# Shaping a nanobody against a bacterial DUF3786 protein

One glutamate stands out in this site on a bacterial DUF3786 domain-containing protein: amid largely nonpolar contacts, it hydrogen-bonds to the backbone of the starting nanobody's CDR2 loop.

Target: MSMQQAPVFEETYQRYLVKLREIDIFARAELLGVGREEGILRVPLYGRQYHVSYDGITDPTGAEATPAVRVVLCRYLLTCPDELPPLSERLVTYREFKDAGPLVSYFTANTNKIIETTFAGQIPLLLQRAERLGGVRLDSTTHDLSLQFAALPRIPVLLNFNDRDDLFAASASVLYRASAEVFLDMESLAITGTLLAGRLIRP

Starting nanobody: QVQLQESGGGLVQAGGSLRLSCAASGSTDVIDIWGWYRQAPGKQREFVAISGLIIIDYAGSVKGRFTISRDNAKNTVYLQMNSLEPEDTAVYYCNVYQDFRPYWGQGTQVTVSA

Modelled complex:
């Protein structure tokens, strides 16, 4: 994942913290499906528990979360809807979101293509790596492997993978509920895809 | 409402450099996504570079030669174009997204002579 120069990112993050301090983030915990304890929200991202407070975001070791994680978690808290969307909502690809256009090529190259090329011929490895991220195998009659992740508690992500054969290269399809855009802007949603791919491919 | 003004285009010989600028005006809190696109005569508009709050990406044909950067204090995005090739000749358009709405500039001509 490409990152901006440190000063530009820091300005952006500080604006997010200012906006967070203007709202009661703890009141949003139940709707967003995150845990709370005194002064801290516990927010899982692909199974890894982050601590969010008005002073910042730390990973489970106490270190400052990466820029990508900080942006996604800030947006999740800032863009909280008034009520939870229906659970059985339609599944869509990233390109199907209304405002995804500027980032479709980025998403495809850094999510779908990374998974396809890394795990072609490697279904047992993909399953092992998915389980490390809290992924759960789903029954499927149409895909060689179907996996569900929780990027965030209200942002399930479905990965459908078909392995290569004599006729076709491996293919990966990453799906979201259509309601995902209620919780995250298009950049943050793209980051959930690239975090998935990046964490899957790490040994 | 966001209004965009590109500048910095012109004529340059192959191997040369240009720096494009795009300034945004209007009532905005934060510009989420800045983009550069280009359109050569008779071709479709194509992606060149994008700068979100975190994500920076480039078209394969310009990667390593072009650099997008932004200055939030000046509400401006830049495109540094190095090692220009005749195939880079196009009208370059600035694009932003604000409140999930796209806004486009009028474009600036870049011409790279052999």
């Amino acid at each position: 994942m490409s990152m901006q120069q440190a000063p530009v990112f820091e300005e952006t993050y500080q604006r997010y913290l200012v906006k967070l301090r203007e709202i009661d983030i703890f009141a949003r915990a139940e709707l967003l499906g995150v845990g709370r304890e005194e002064g801290i929200l516990r927010v899982p991202l692909y199974g890894r528990q982050y601590h969010v407070s008005y002073d910042g975001i730390t990973d489970p070791t106490g270190a400052e979360a990466t820029p990508a994680v900080r942006v996604v978690l800030c947006r999740y808290l800032l863009t909280c809807p008034d009520e939870l969307p229906p659970l059985s909502e339609r599944l869509v690809t990233y390109r199907e979101f209304k405002d995804a256009g500027p980032l479709v090529s980025y998403f495809t190259a850094n999510t779908n293509k990374i998974i396809e090329t890394t795990f072609a011929g490697q279904i047992p490895l993909l399953l092992q790596r998915a389980e490390r991220l809290g992924g759960v195998r789903l029954d499927s009659t149409t895909h060689d492997l179907s996996l569900q992740f929780a990027a965030l508690p209200r942002i399930p992500v479905l990965l459908n993978f078909n392995d290569r054969d004599d006729l076709f290269a491996a293919s990966a399809s990453v799906l979201y509920r259509a309601s995902a855009e209620v919780f995250l802007d298009m950049e943050s949603l793209a980051i959930t895809g690239t975090l998935l791919a990046g964490r899957l491919i790490r040994p | 409402q966001v209004q965009l003004q590109e500048s910095g285009g012109g004529l340059v010989q192959a191997g040369g450099s240009l720096r494009l600028s795009c300034a945004a005006s209007g009532s905005t809190d934060v510009i989420d996504i800045w983009g550069w696109y280009r359109q050569a005569p008779g071709k479709q508009r194509e992606f060149v570079a994008i700068s979100g709050l975190i994500i920076i990406d480039y078209a394969g044909s310009v990667k390593g030669r072009f650099t997008i950067s932004r200055d939030n204090a000046k509400n401006t995005v830049y495109l540094q174009m190095n090692s220009l090739e005749p195939e880079d000749t196009a009208v370059y358009y600035c694009n932003v997204y604000q409140d999930f709405r796209p806004y486009w500039g009028q474009g600036t001509q870049v011409t790279v002579s052999a």

Numbering runs sequentially along each chain, not by an antibody scheme. Every structure and outcome here is computed; nothing is measured.

The glutamate is target E187, and its partners are binder L53, I54 and I55. All substitutions are in the binder. Each variant is built on the running best, initially the starting nanobody, and compared with it.

## CDR2 and its neighboring loops

What happens with I50->W, G52->H and I54->H?

Predicted affinity is far lower. Binder I50 originally rests on target P102 and L103, G52 grazes target E187, and I54 sits among target F9, P67, V71 and I191. The variant has no reliable pose. The new rings may crowd the interface, but none can be blamed individually.

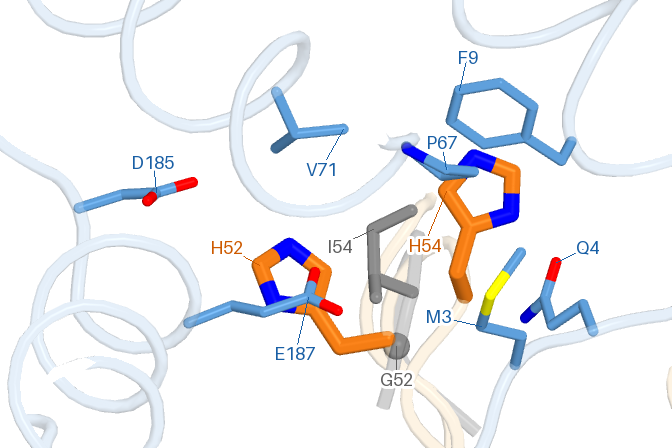
I54->H and G52->H laid onto the earlier pose near target F9, V71 and E187, with old side chains gray, new ones orange and target residues blue. Here and below, any dashes link polar atoms that lie close in one sampled model; the discussion ignores those that don't recur across predictions.

How does a variant with V30->D, G52->N and D57->I fare?

It underperforms badly in silico and cannot be placed with confidence. In the running best, binder V30 lies against target R15 and binder D57 against target Y106. Aspartate near arginine looks attractive, but any such benefit fails to carry this combination.

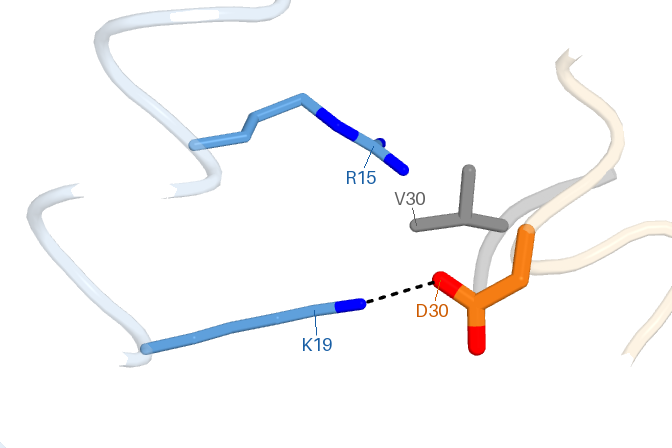
V30->D beside target R15 and K19.

What follows from I55->M, D57->A and Y97->L?

The result is much lower predicted affinity, with no dependable pose. Binder I55 starts against target L103, Y106, E187 and I191, while binder Y97 covers target D99 and P102. A more flexible side chain and two smaller ones may fit this surface less snugly.

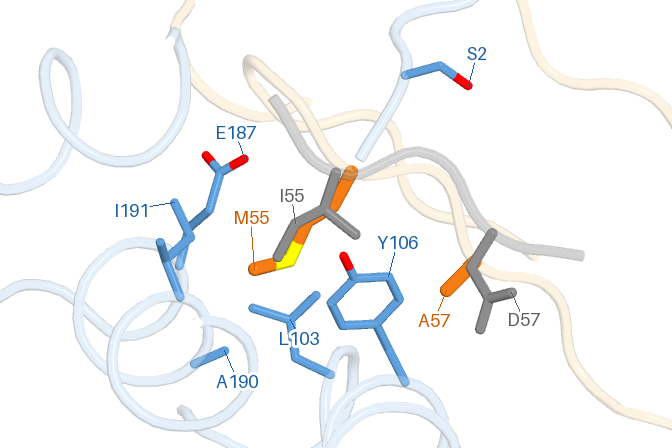
I55->M and D57->A near target L103, Y106 and I191.

What is the effect of G52->V, F100->L and R101->Y?

This variant underperforms by a wide margin in silico, and its placement is uncertain. Beforehand, binder F100 leans on target D185, and binder R101 has no lasting contact. Branched valine may fit poorly beside target E187, or losing the ring at 100 may matter.

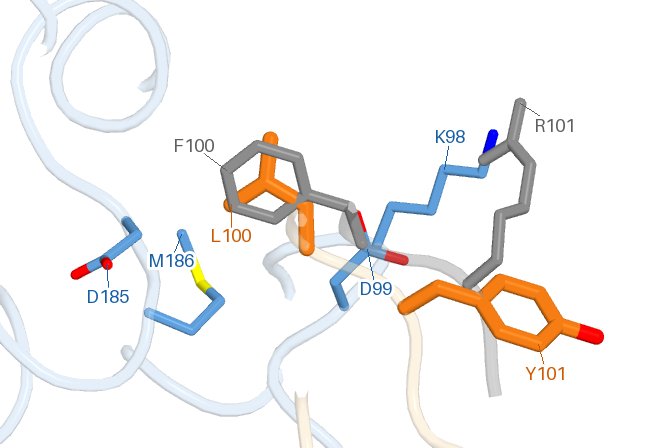
F100->L and R101->Y with target K98, D99 and D185.

How do I54->M and I55->D compare with the isoleucines?

Their predicted affinity is far lower. Both isoleucines touch target I191 and offer their backbones to target E187, whereas the variant finds no convincing pose. Aspartate is a plausible culprit, bringing negative charge to a nonpolar patch beside a glutamate.

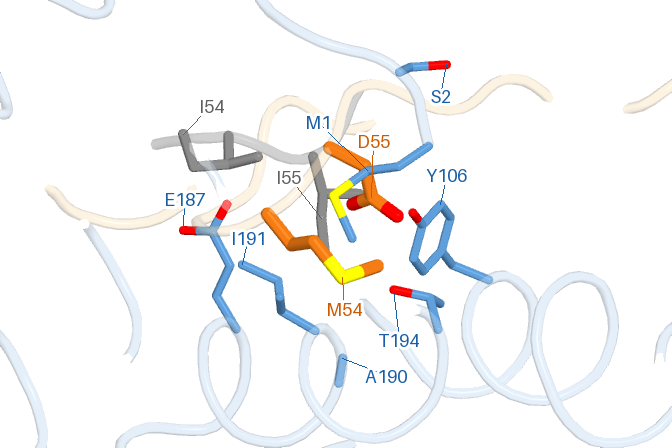
I54->M and I55->D laid onto the earlier pose near target Y106, E187 and I191.

What comes of I55->L with D57->G?

Predicted affinity is about the same, so the starting nanobody remains the running best. Leucine keeps target Y106 and E187 but exchanges L103 and I191 for M3, while glycine gives up target Y106. New backbone hydrogen bonds, from binder I54 and I56 to target Q4 and S2, may offset the losses.

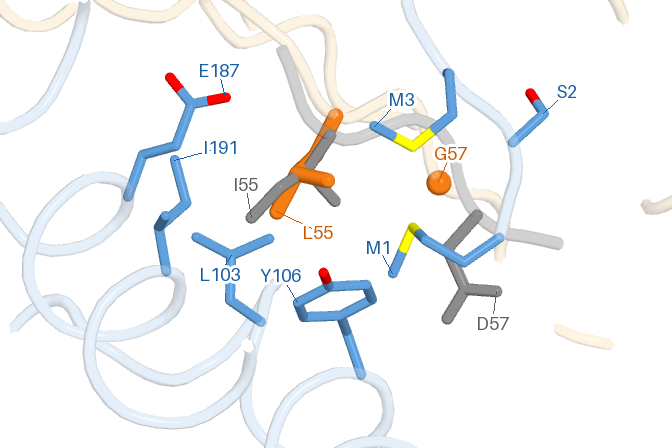
I55->L and D57->G near target M3, Y106 and E187.

## The nonpolar patches around target F9 and L103

What do D32->E and I54->F do together?

Predicted affinity is higher, and this variant becomes the running best. Phenylalanine retains isoleucine's contacts and also reaches target M1 and A68. Binder D32 sits near the like charge of target D185, whereas E32 lightly brushes target Y16 and R75. Fuller packing, reduced repulsion or both could explain the gain.

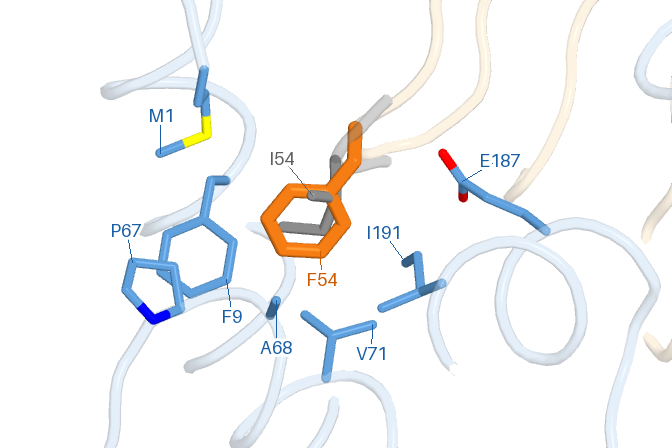
I54->F among target M1, F9, P67, A68, V71 and I191.

How does the design respond to I33->V and I50->D?

It underperforms severely in silico, leaving no trustworthy pose. Binder I33 only skims target E187, but binder I50 packs against target P102 and L103. Aspartate seems the likelier problem, since burying a charge against hydrocarbon is costly.

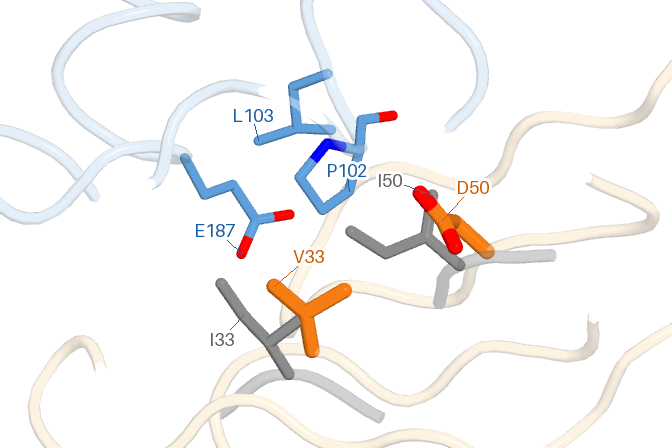
I50->D and I33->V with target P102, L103 and E187.

What about F54->Y with Y97->V?

Predicted affinity is lower. Tyrosine keeps target P67, A68 and I191 but loses M1, F9 and V71, suggesting that its hydroxyl suits this pocket poorly. Binder position 97 also loses target D99. A new salt bridge from binder E32 to target R75 is not enough to compensate.

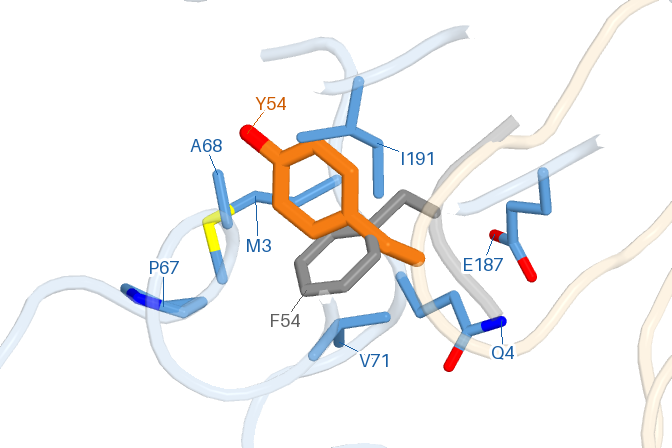
F54->Y near target P67, A68, V71 and I191.

Where do I50->S, G52->L and I55->Y leave the design?

They leave it with far lower predicted affinity and an unresolved pose. In the running best, both isoleucines touch target L103. Serine offers less nonpolar surface, while leucine and tyrosine may crowd the region around target E187.

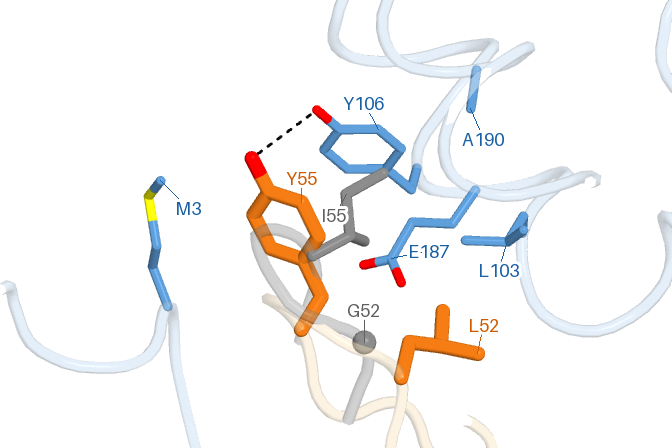
I55->Y and G52->L beside target L103, Y106 and E187.

## The polar contacts

What results from D99->E and F100->P?

The variant underperforms in silico, and its pose shifts. Binder D99 forms a salt bridge with target K19, but E99 ends up near the target's own negatively charged D99. Proline loses the contacts of binder F100 with target T79 and D185, and its constrained backbone may reshape CDR3.

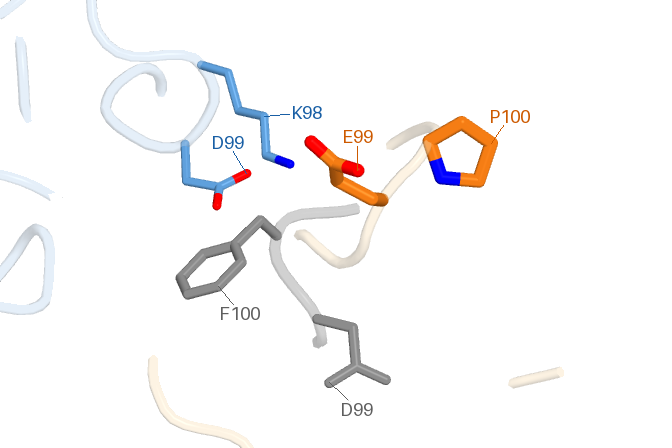
F100->P and D99->E near target K98 and D99, with the old binder laid onto the new pose.

How do D29->S, G52->S and D57->N fare?

This variant outperforms by a wide margin in silico and becomes the running best. The replaced residues make only glancing contacts. Now binder S29 rests on target R15, S52 hydrogen-bonds to target E187 and, through its backbone, target Q5, and N57 hydrogen-bonds to target S105 and the P102 backbone. These gains apparently outweigh binder I55 losing target E187. Serine may be small enough to fit where the bulkier replacements for G52 do not, though its contribution is not isolated.

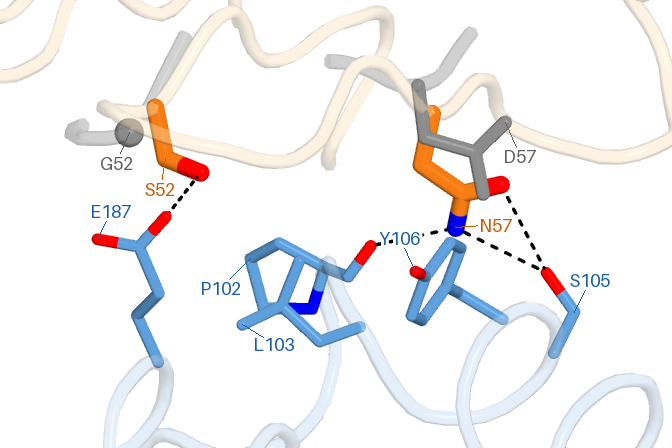
D57->N and G52->S with target P102, S105 and E187.

## The helix face at target V8, F9 and T12

What changes with L53->I, F54->L and R101->K?

Predicted affinity is essentially unchanged, and the running best stays. Binder position 53 keeps target F9 and T12 while trading V8 and V71 for Y16. Leucine at 54 still touches target F9, P67, A68 and V71, so a ring appears optional there. Binder position 101 still lacks a steady partner.

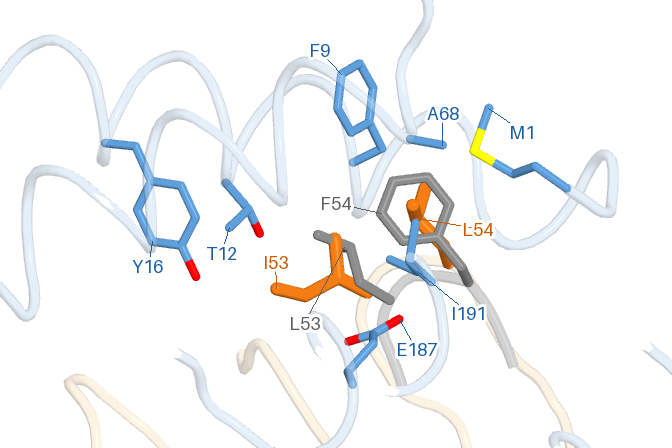
F54->L and L53->I among target F9, T12, Y16 and A68.

What is the outcome of V30->N and L53->F?

In silico, the pair underperforms heavily and yields no credible pose. In the running best, binder V30 contacts target V8 and E11, and binder L53 nestles among target V8, F9, T12 and V71. Phenylalanine may be too bulky, asparagine too polar, or both.

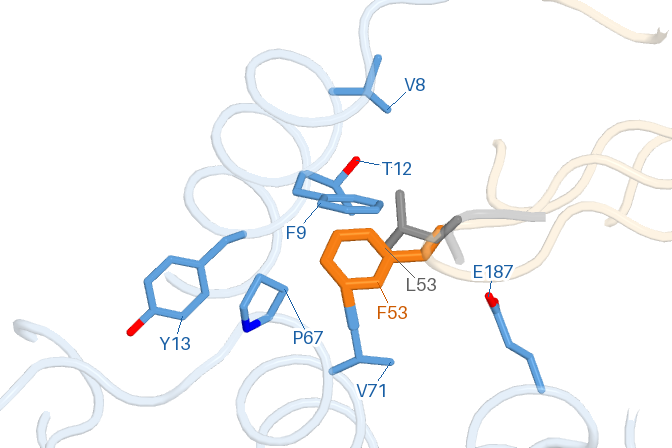
L53->F amid target V8, F9, T12 and V71.

What happens with I33->T, L53->I and Q98->H?

Predicted affinity is higher, making this the running best. The local contacts do not explain why: binder position 33 has no steady partner before or after, 98 still grazes target R15, and 53 keeps target F9 and T12 but loses V8 and V71. Elsewhere, binder F100 gains target Y16 and L78, so the benefit may be indirect.

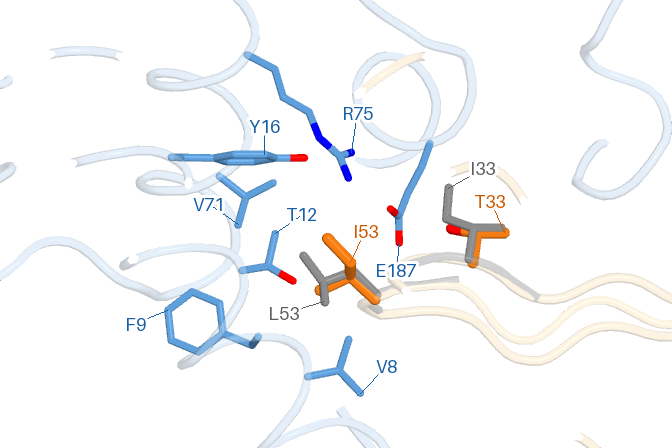
L53->I and I33->T near target F9, T12, Y16 and E187.

## The whole interface

That variant is the overall best, with far higher predicted affinity than the start. It carries D29->S, D32->E, I33->T, G52->S, L53->I, I54->F, D57->N and Q98->H.

Final nanobody: QVQLQESGGGLVQAGGSLRLSCAASGSTSVIETWGWYRQAPGKQREFVAISSIFIINYAGSVKGRFTISRDNAKNTVYLQMNSLEPEDTAVYYCNVYHDFRPYWGQGTQVTVSA

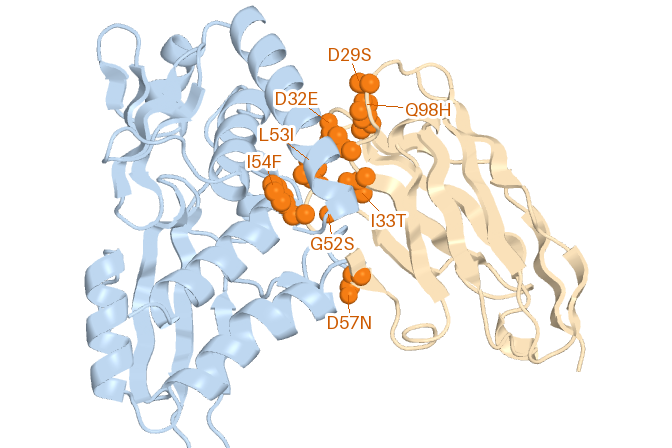
The final complex, with the target pale blue, the binder pale orange and side chains that differ from the start as orange spheres.

The predictions favor a nonpolar CDR2 whose backbone at 53 and 54 hydrogen-bonds to target E187. Binder position 53 suits isoleucine or leucine against target F9 and T12, and 54 suits phenylalanine, with leucine apparently tolerated. Isoleucines at binder 50 and 55 cover target P102, L103 and Y106.

Around that core, they favor compact hydrogen-bonding residues: serine at binder 52 and asparagine at 57. Acidic side chains at binder 32 and 99 pair with target R15, K19 and R75, while binder V30 and F100 add nonpolar packing.

The predictions disfavor variants with anything larger than serine at binder 52, aspartate at 50 or 55, polar replacements at 30, rings at 50, 53 or 55, polar rings at 54, or proline at 100. Because every substitution comes in combination with others, these preferences for individual positions remain inferences.